Target, the epsilon subunit of a DNA-directed RNA polymerase (possibly one domain of it): MIYKVFYQETKDSSPRREQTKTLYLDIDAQTELDGRIQARQLVEEKIAYNIELIELLSDKHLEYEKETGAFQLTEF
Starting binder, an 81-residue minibinder: QSRRERVKEWGRKSRRLVRQVRKLVVQKGKDPAALAELKKMVAAFEAFIESEPDSEDFELRAKKMANEIEAKAVKLAKRLQ

Modelled complex:
């Protein structure tokens, strides 16, 4: 399952939108709930800054992200 | 996909996530108060989606609400597993 993570590299509790970054994770899990648990835990362990949202991508949405050239997997 | 449709999808995903966690709460017979709080948070998010004008602030606030629901739902699910 591919998760798109929106995050910021700032300690500011009210961050501006231009500070938002994204990364993509490939999580091997049997259920959506287990995948979300693993994805969130991994991001919280590796990224010291603010998580804005973790989004599970559908196959259609993933294909769109690949076509636009935005997609690149992150490995920690 | 428009900004409003994207935010509505986050609302639907938040509701689905809380339903998945509800199954664990029912199965384990534990933490009904935490589940009730999650249900209130999703209801508030859904009301926010319906009442707010479409703007960049709308999307940023929606992301924050969706993230808060997920963070709390994941924490509850981890405790129950």

The binder meets the target along two of its helices, 1 and 3, with Gln81 in a loop at the end. The target's side of the site has two parts. One is a strand running from Ile51 to Leu56, where the nonpolar Leu53 sits among the acidic Glu52 and Glu55. The other is a helical stretch with nonpolar Leu33 and Ile37, acidic Glu32 and Asp34, and basic Arg36 and Arg40.

In the starting model, binder Trp10, Lys13 and Lys63 face the strand. Binder Arg16, Leu17, Gln20, Val21, Glu70, Val74, Ala77 and Lys78 face the helical stretch. Binder Asn67 bridges the two parts, and Leu60 lies against target Arg17.

Every structure and outcome here is a prediction model's reading of the interface, not a laboratory measurement. Whether any of these designs really binds is unknown.

Each step makes one or two mutations in the incumbent, the best design so far. A mutation is carried forward only if the new design replaces the incumbent. Try to guess each answer before reading it.

### Step 1: L24F and N67V

Q: Leu24, on helix 1, only just reaches target Leu33. Asn67, on helix 3, hydrogen-bonds to the Arg40 side chain and the Ile51 backbone, and rests against Glu52. What happens when Leu24 becomes phenylalanine and Asn67 becomes valine?

A: The pair is predicted to weaken binding by a large margin, and the incumbent stays. The model no longer places the binder with confidence, so there are no new contacts to read. A likely factor is that valine's side chain cannot hydrogen-bond as asparagine's does, but the two mutations are not separated here.

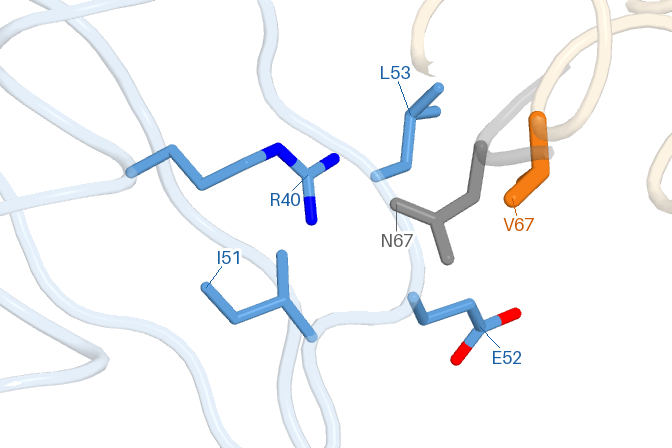
Close-up of N67V, with the old side chain in gray, the new one in orange, and target residues Arg40, Ile51, Glu52 and Leu53 in blue. Throughout, dashed lines are the polar contacts of just the one model drawn; some don't hold up in repeat predictions, and the text doesn't count them.

### Step 2: L17F and E70S

Q: Leu17, on helix 1, packs against target Arg36. Glu70, on helix 3, forms salt bridges with both Arg36 and Arg40. Can a larger aromatic ring at 17 and a small, uncharged serine at 70 do the same work?

A: Predicted affinity decreases greatly, and neither mutation is kept. Again the model settles on no reliable arrangement. Serine has no charge to offer the two arginines, which probably hurts, though the larger ring at 17 may share the blame.

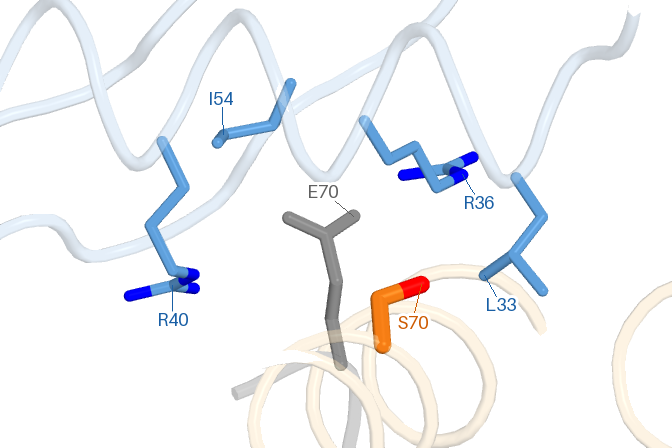
Close-up of E70S beside target residues Leu33, Arg36, Arg40 and Ile54.

### Step 3: R16K and A77F

Q: Arg16, on helix 1, forms a salt bridge with target Glu32. Ala77, near the end of helix 3, nestles against Leu33 and Ile37. How does the interface respond to lysine at 16, which keeps the positive charge, and phenylalanine at 77, which adds a great deal of bulk?

A: The modelled interface deteriorates severely, and the incumbent holds its place. The binder's position becomes too uncertain to list contacts. The jump in size at 77 is the more suspicious change, since lysine preserves the charge at 16, but this step alone cannot prove it.

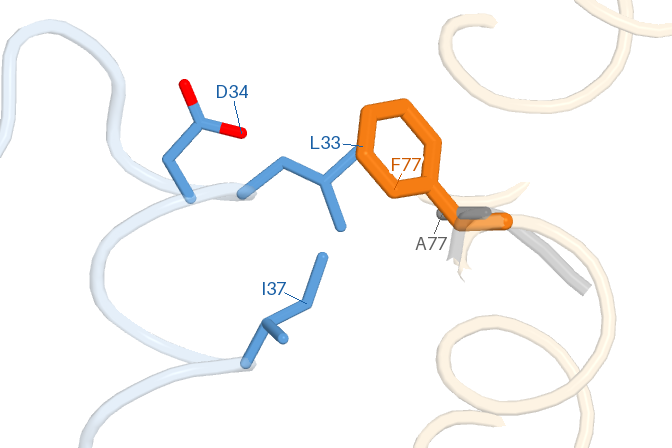
Close-up of A77F beside target residues Leu33, Asp34 and Ile37.

### Step 4: E56Q

Q: Glu56, on helix 3, has no steady contact with the target. Does it matter if it loses its charge and becomes glutamine?

A: Predicted affinity holds about level, so the incumbent is unchanged. Gln56 makes no steady contact either. That fits a position at the margin of the interface, where a change in charge has little to act on.

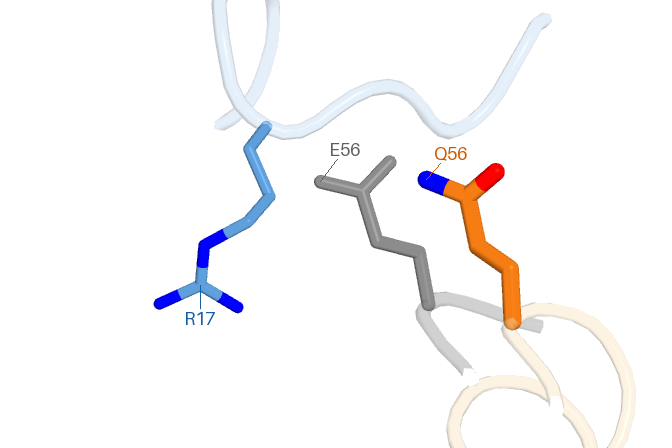
Close-up of E56Q, with target residue Arg17 drawn.

### Step 5: E70D and V74A

Q: Glu70 holds its salt bridges with target Arg36 and Arg40. One turn along helix 3, Val74 packs against Arg36, Ile37 and Arg40. Both side chains now get shorter: aspartate at 70, alanine at 74. Is the character of the surface enough, or does size count?

A: The double mutation is predicted to weaken binding strongly, and it is dropped. No trustworthy pose remains. Alanine offers less nonpolar surface than valine, which may cost packing around Ile37, but the shorter acid at 70 changes at the same time and the two effects cannot be told apart.

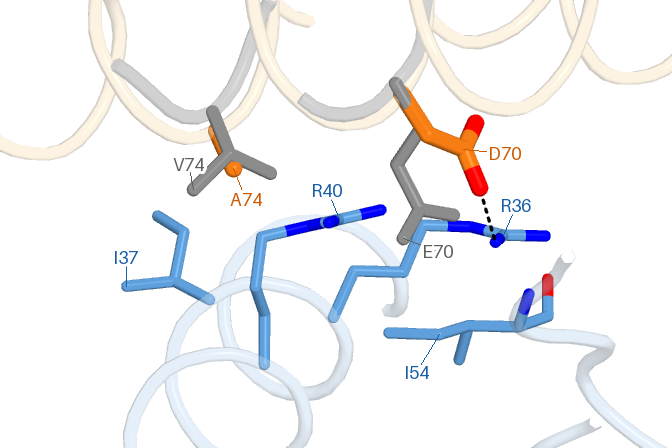
Close-up of E70D and V74A beside target residues Arg36, Ile37, Arg40 and Ile54.

### Step 6: A77L

Q: Ala77 returns, this time alone. It sits against target Leu33 and Ile37, both nonpolar. Leucine is nonpolar too, and smaller than phenylalanine. Does it fit?

A: No, according to the model: predicted affinity falls far below the incumbent's, which stays. The placement is lost once more. With only one mutation made, the effect belongs to position 77, and the likely reason is that the space beside Leu33 and Ile37 is too tight for a larger side chain.

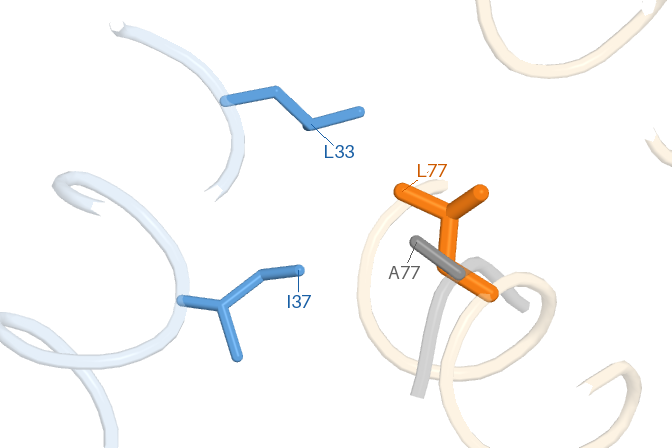
Close-up of A77L beside target residues Leu33 and Ile37.

### Step 7: K13Q

Q: Lys13, on helix 1, forms a salt bridge with target Glu55 and hydrogen-bonds to the backbone of Leu56. Glutamine is neutral, so the salt bridge must go. What does the design gain or lose?

A: The mutation is predicted to strengthen binding, and K13Q joins the incumbent. Gln13 keeps the hydrogen bond to the Leu56 backbone, packs against Leu56, and adds a hydrogen bond to Arg36. Nearby, Trp10 now packs on Glu55, Arg16 on Glu32 and Leu17 on Leu33. A plausible reason is that a neutral side chain can sit close to Arg36 without the like-charge repulsion a lysine would bring.

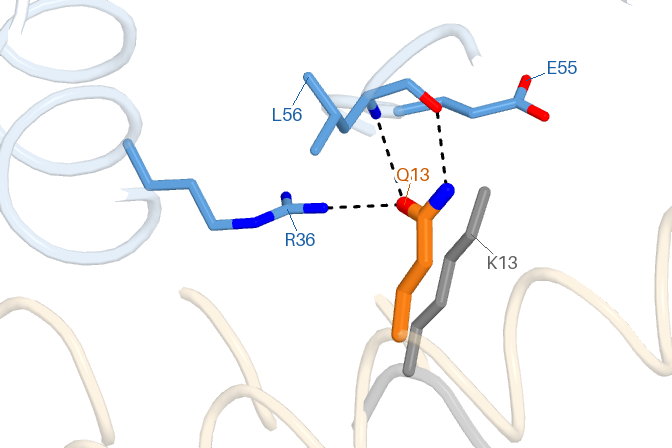
Close-up of K13Q beside target residues Arg36, Glu55 and Leu56.

### Step 8: W10R and K63N

Q: In the new incumbent, Trp10 packs on target Leu53 and Glu55 and hydrogen-bonds to Glu55. Lys63, on helix 3, packs on Glu52 and Leu53 and forms a salt bridge with Glu52. What if the charge moves, with arginine at 10 and asparagine at 63?

A: Predicted affinity barely shifts, and the incumbent remains. Arg10 still packs on Leu53 and gains a salt bridge with Glu55, while Asn63 replaces its salt bridge with a hydrogen bond to Glu52. Some packing by Gln13, Leu17 and Asn67 disappears. The result may balance because both new side chains can still make polar contacts with the strand's glutamates.

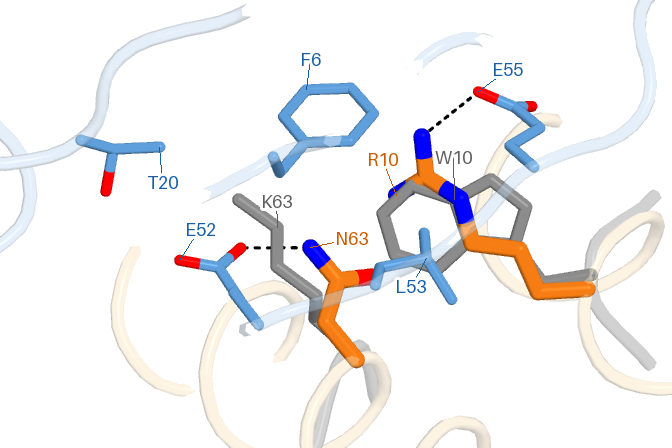
Close-up of K63N and W10R beside target residues Phe6, Thr20, Glu52, Leu53 and Glu55.

### Step 9: K63E and K78N

Q: Lys63 keeps its salt bridge with target Glu52, and Lys78, near the end of helix 3, packs on Ile37. Now 63 becomes glutamate, reversing its charge, and 78 becomes the shorter asparagine. Which way does the prediction go?

A: The modelled interface deteriorates plainly, and the incumbent stays. Glu63 still packs on Leu53 but now places a negative charge near Glu52, and Asn78 hardly reaches Ile37. Contacts by Arg16, Val74 and Gln81 are lost as well. Repulsion between the two glutamates is a likely contributor, though K78N may add to the loss.

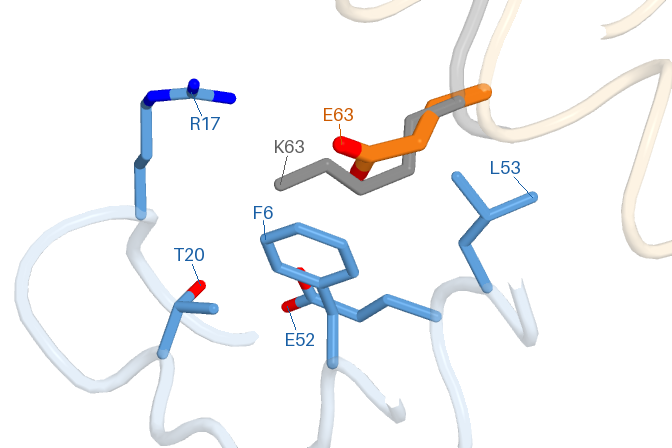
Close-up of K63E beside target residues Phe6, Arg17, Thr20, Glu52 and Leu53.

### Step 10: K78L

Q: Lys78 touches the target only by packing on Ile37. Would leucine, nonpolar throughout, be a better partner?

A: There is no clear change in predicted affinity, so the incumbent is kept. Leu78 packs on Ile37 just as lysine does, while Val74 loses its packing on Arg36 and Gln81 its hydrogen bond to Asp34. The carbon chain of lysine probably already supplies the nonpolar contact that leucine offers.

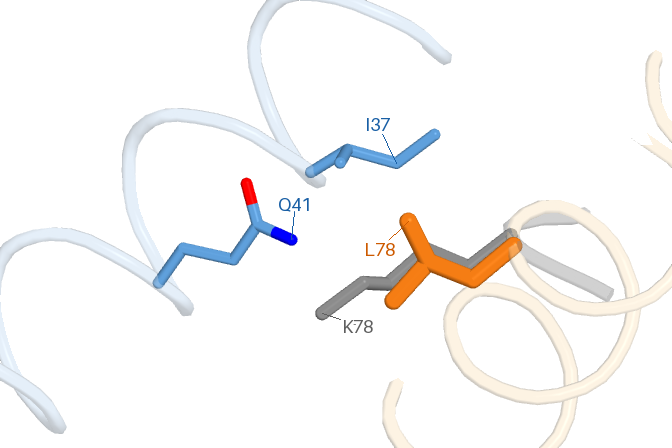
Close-up of K78L beside target residues Ile37 and Gln41.

### Step 11: R16A and E70D

Q: Arg16 packs on target Glu32 and pairs with it in a salt bridge. Glu70 packs on Arg36 and forms salt bridges with Arg36 and Arg40. Alanine at 16 gives up a charge, and aspartate at 70 keeps one on a shorter arm. Can the interface afford both?

A: It seems so: the design is predicted to bind about as well as the incumbent, which nonetheless stays. Ala16 scarcely meets Glu32, but Asp70 holds both salt bridges. Keeping the negative charge at 70 probably helps the interface stay intact.

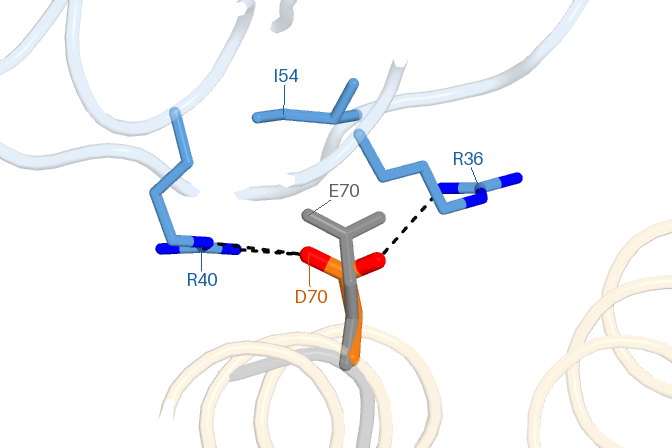
Close-up of E70D beside target residues Arg36, Arg40 and Ile54.

### Step 12: W10V and K63L

Q: Trp10 and Lys63 both pack on target Leu53, and each also makes a polar contact, Trp10 with Glu55 and Lys63 with Glu52. What if both become purely nonpolar, valine at 10 and leucine at 63?

A: The pair is predicted to weaken binding, and the incumbent stands. Val10 and Leu63 still pack on Leu53, and Arg6 newly packs on Phe6, but the polar contacts with both glutamates are gone. Glu70 also loses its packing on Arg36 and its salt bridge with Arg40. Nonpolar side chains cannot satisfy the strand's acidic residues, which may explain the drop, without showing which mutation matters more.

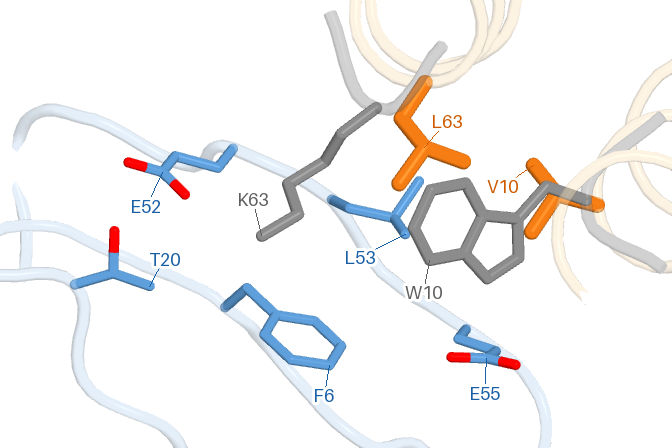
Close-up of K63L and W10V beside target residues Phe6, Thr20, Glu52, Leu53 and Glu55.

### Step 13: N67I

Q: Asn67 hydrogen-bonds to target Arg40 and to the Ile51 backbone, and packs on Glu52 and Leu53. Isoleucine, changed on its own, brings more nonpolar surface. Is that a fair trade?

A: Predicted affinity drops heavily, and the incumbent is untouched. Ile67 packs only on Glu52, and both hydrogen bonds are missing. New packing by Gln13, Ala66 and Glu70 does not make up for it. The likely reason is that an aliphatic side chain cannot hydrogen-bond.

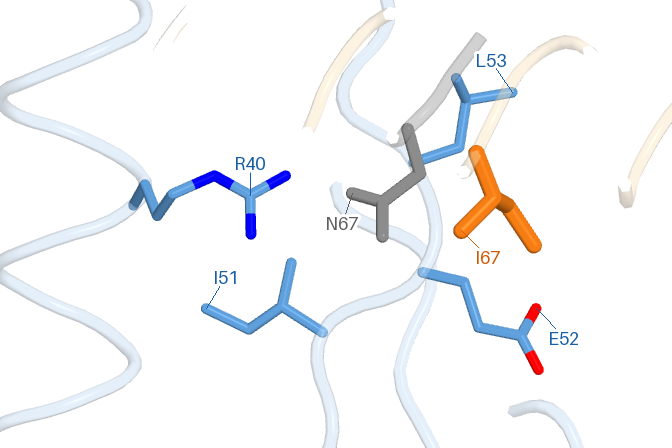
Close-up of N67I beside target residues Arg40, Ile51, Glu52 and Leu53.

### Step 14: Q20E

Q: Gln20, on helix 1, packs on target Leu33 and hydrogen-bonds to its backbone. Glutamate has nearly the same shape but a negative charge, and acidic Glu32 is next door. Does the charge spoil the contact?

A: Not noticeably: predicted affinity is about the same, and the incumbent continues. Glu20 keeps both contacts with Leu33 despite the like charge near Glu32, and Arg16 loses its packing on Glu32. The retained contacts may offset the repulsion.

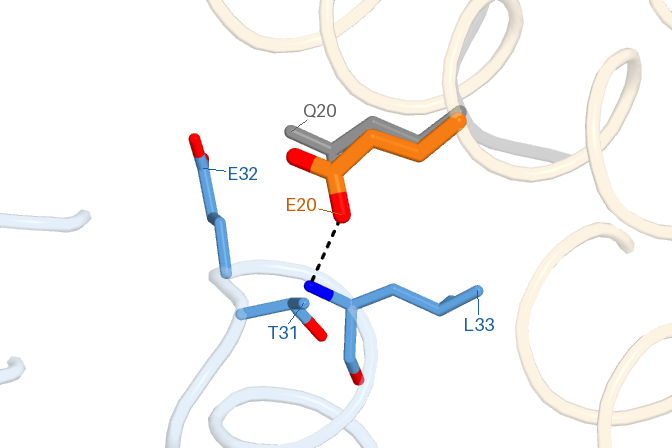
Close-up of Q20E beside target residues Thr31, Glu32 and Leu33.

### Step 15: A66I

Q: Ala66, on helix 3, comes only marginally close to target Leu53. Isoleucine can reach further. Does filling that space help?

A: The modelled interface neither improves nor deteriorates appreciably, so the incumbent stays. Ile66 does pack on Leu53, but Val21 loses its packing on Leu33, Lys63 on Glu52 and Asn67 on Leu53. The added nonpolar contact is probably offset by these losses.

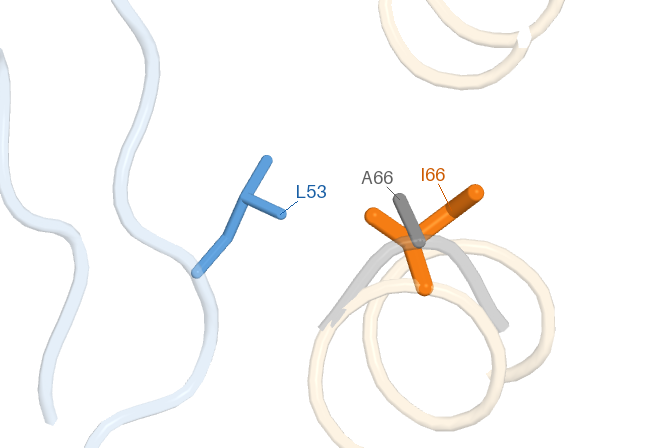
Close-up of A66I beside target residue Leu53.

### Step 16: L17A and E70D

Q: Leu17 packs on target Leu33 and Arg36. Glu70 packs on Arg36 and forms salt bridges with Arg36 and Arg40. Alanine at 17 removes bulk, and aspartate at 70 shortens the acid. What does the smaller pair do?

A: Predicted affinity increases, and both mutations enter the incumbent. Ala17 has only a faint contact with Leu33, Asp70 keeps both salt bridges, and Arg16 loses its packing on Glu32. The contacts do not explain the gain, since they mostly shrink. Nor can it be assigned to either mutation alone.

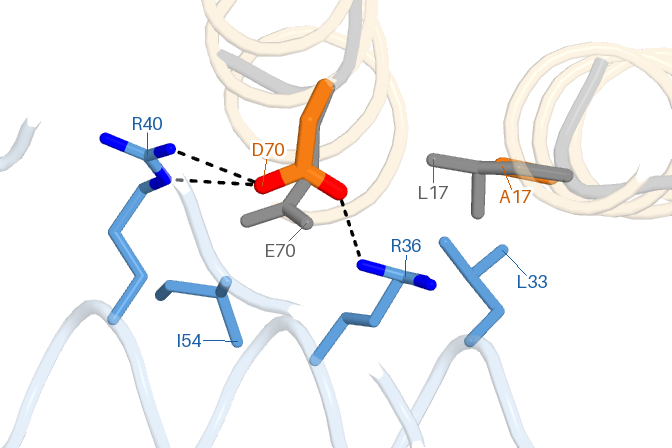
Close-up of E70D and L17A beside target residues Leu33, Arg36, Arg40 and Ile54.

### The overall best

The last incumbent is the best design overall. It carries K13Q, L17A and E70D, and is predicted to bind much more strongly than the starting design.

Final design: QSRRERVKEWGRQSRRAVRQVRKLVVQKGKDPAALAELKKMVAAFEAFIESEPDSEDFELRAKKMANEIDAKAVKLAKRLQ

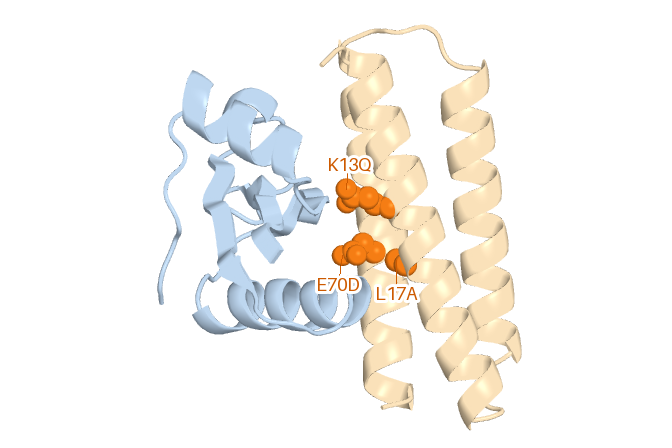
The whole final complex, with the target in pale blue, the binder in pale orange, and the side chains that differ from the start shown as orange spheres.

### What this target wants from a binder

The predictions favor a binder that matches the strand's mixed character. Near Leu53, Glu52 and Glu55, positions 10 and 63 do best with side chains that both pack and make polar contacts. Tryptophan with lysine works, and arginine with asparagine does about as well. A purely nonpolar pair, or an acid at 63 alongside K78N, is predicted to be worse.

Position 67 calls for asparagine, which hydrogen-bonds to Arg40 and the Ile51 backbone. Isoleucine alone costs a great deal, and valine fares badly too, though in company with L24F. Position 13 favors neutral glutamine over lysine, with hydrogen bonds to Arg36 and the Leu56 backbone.

Position 70 should carry an acid for Arg36 and Arg40. Aspartate is acceptable in the later designs, while serine appears only in a poor pair. Position 77 should stay small, because leucine alone is enough to upset the model. Valine at 74 looks worth keeping, although its only test is tied to E70D. Alanine at 17 appears in the best design, but its own share of the gain is unknown.

Other positions are more forgiving. Position 78 accepts lysine or leucine, 20 accepts glutamine or glutamate, and changes at 56 and 66 make little difference. Arg16 can become alanine alongside E70D without a clear predicted loss. The main things to avoid are extra bulk at 77, aliphatic side chains at 67, and negative charge facing Glu52.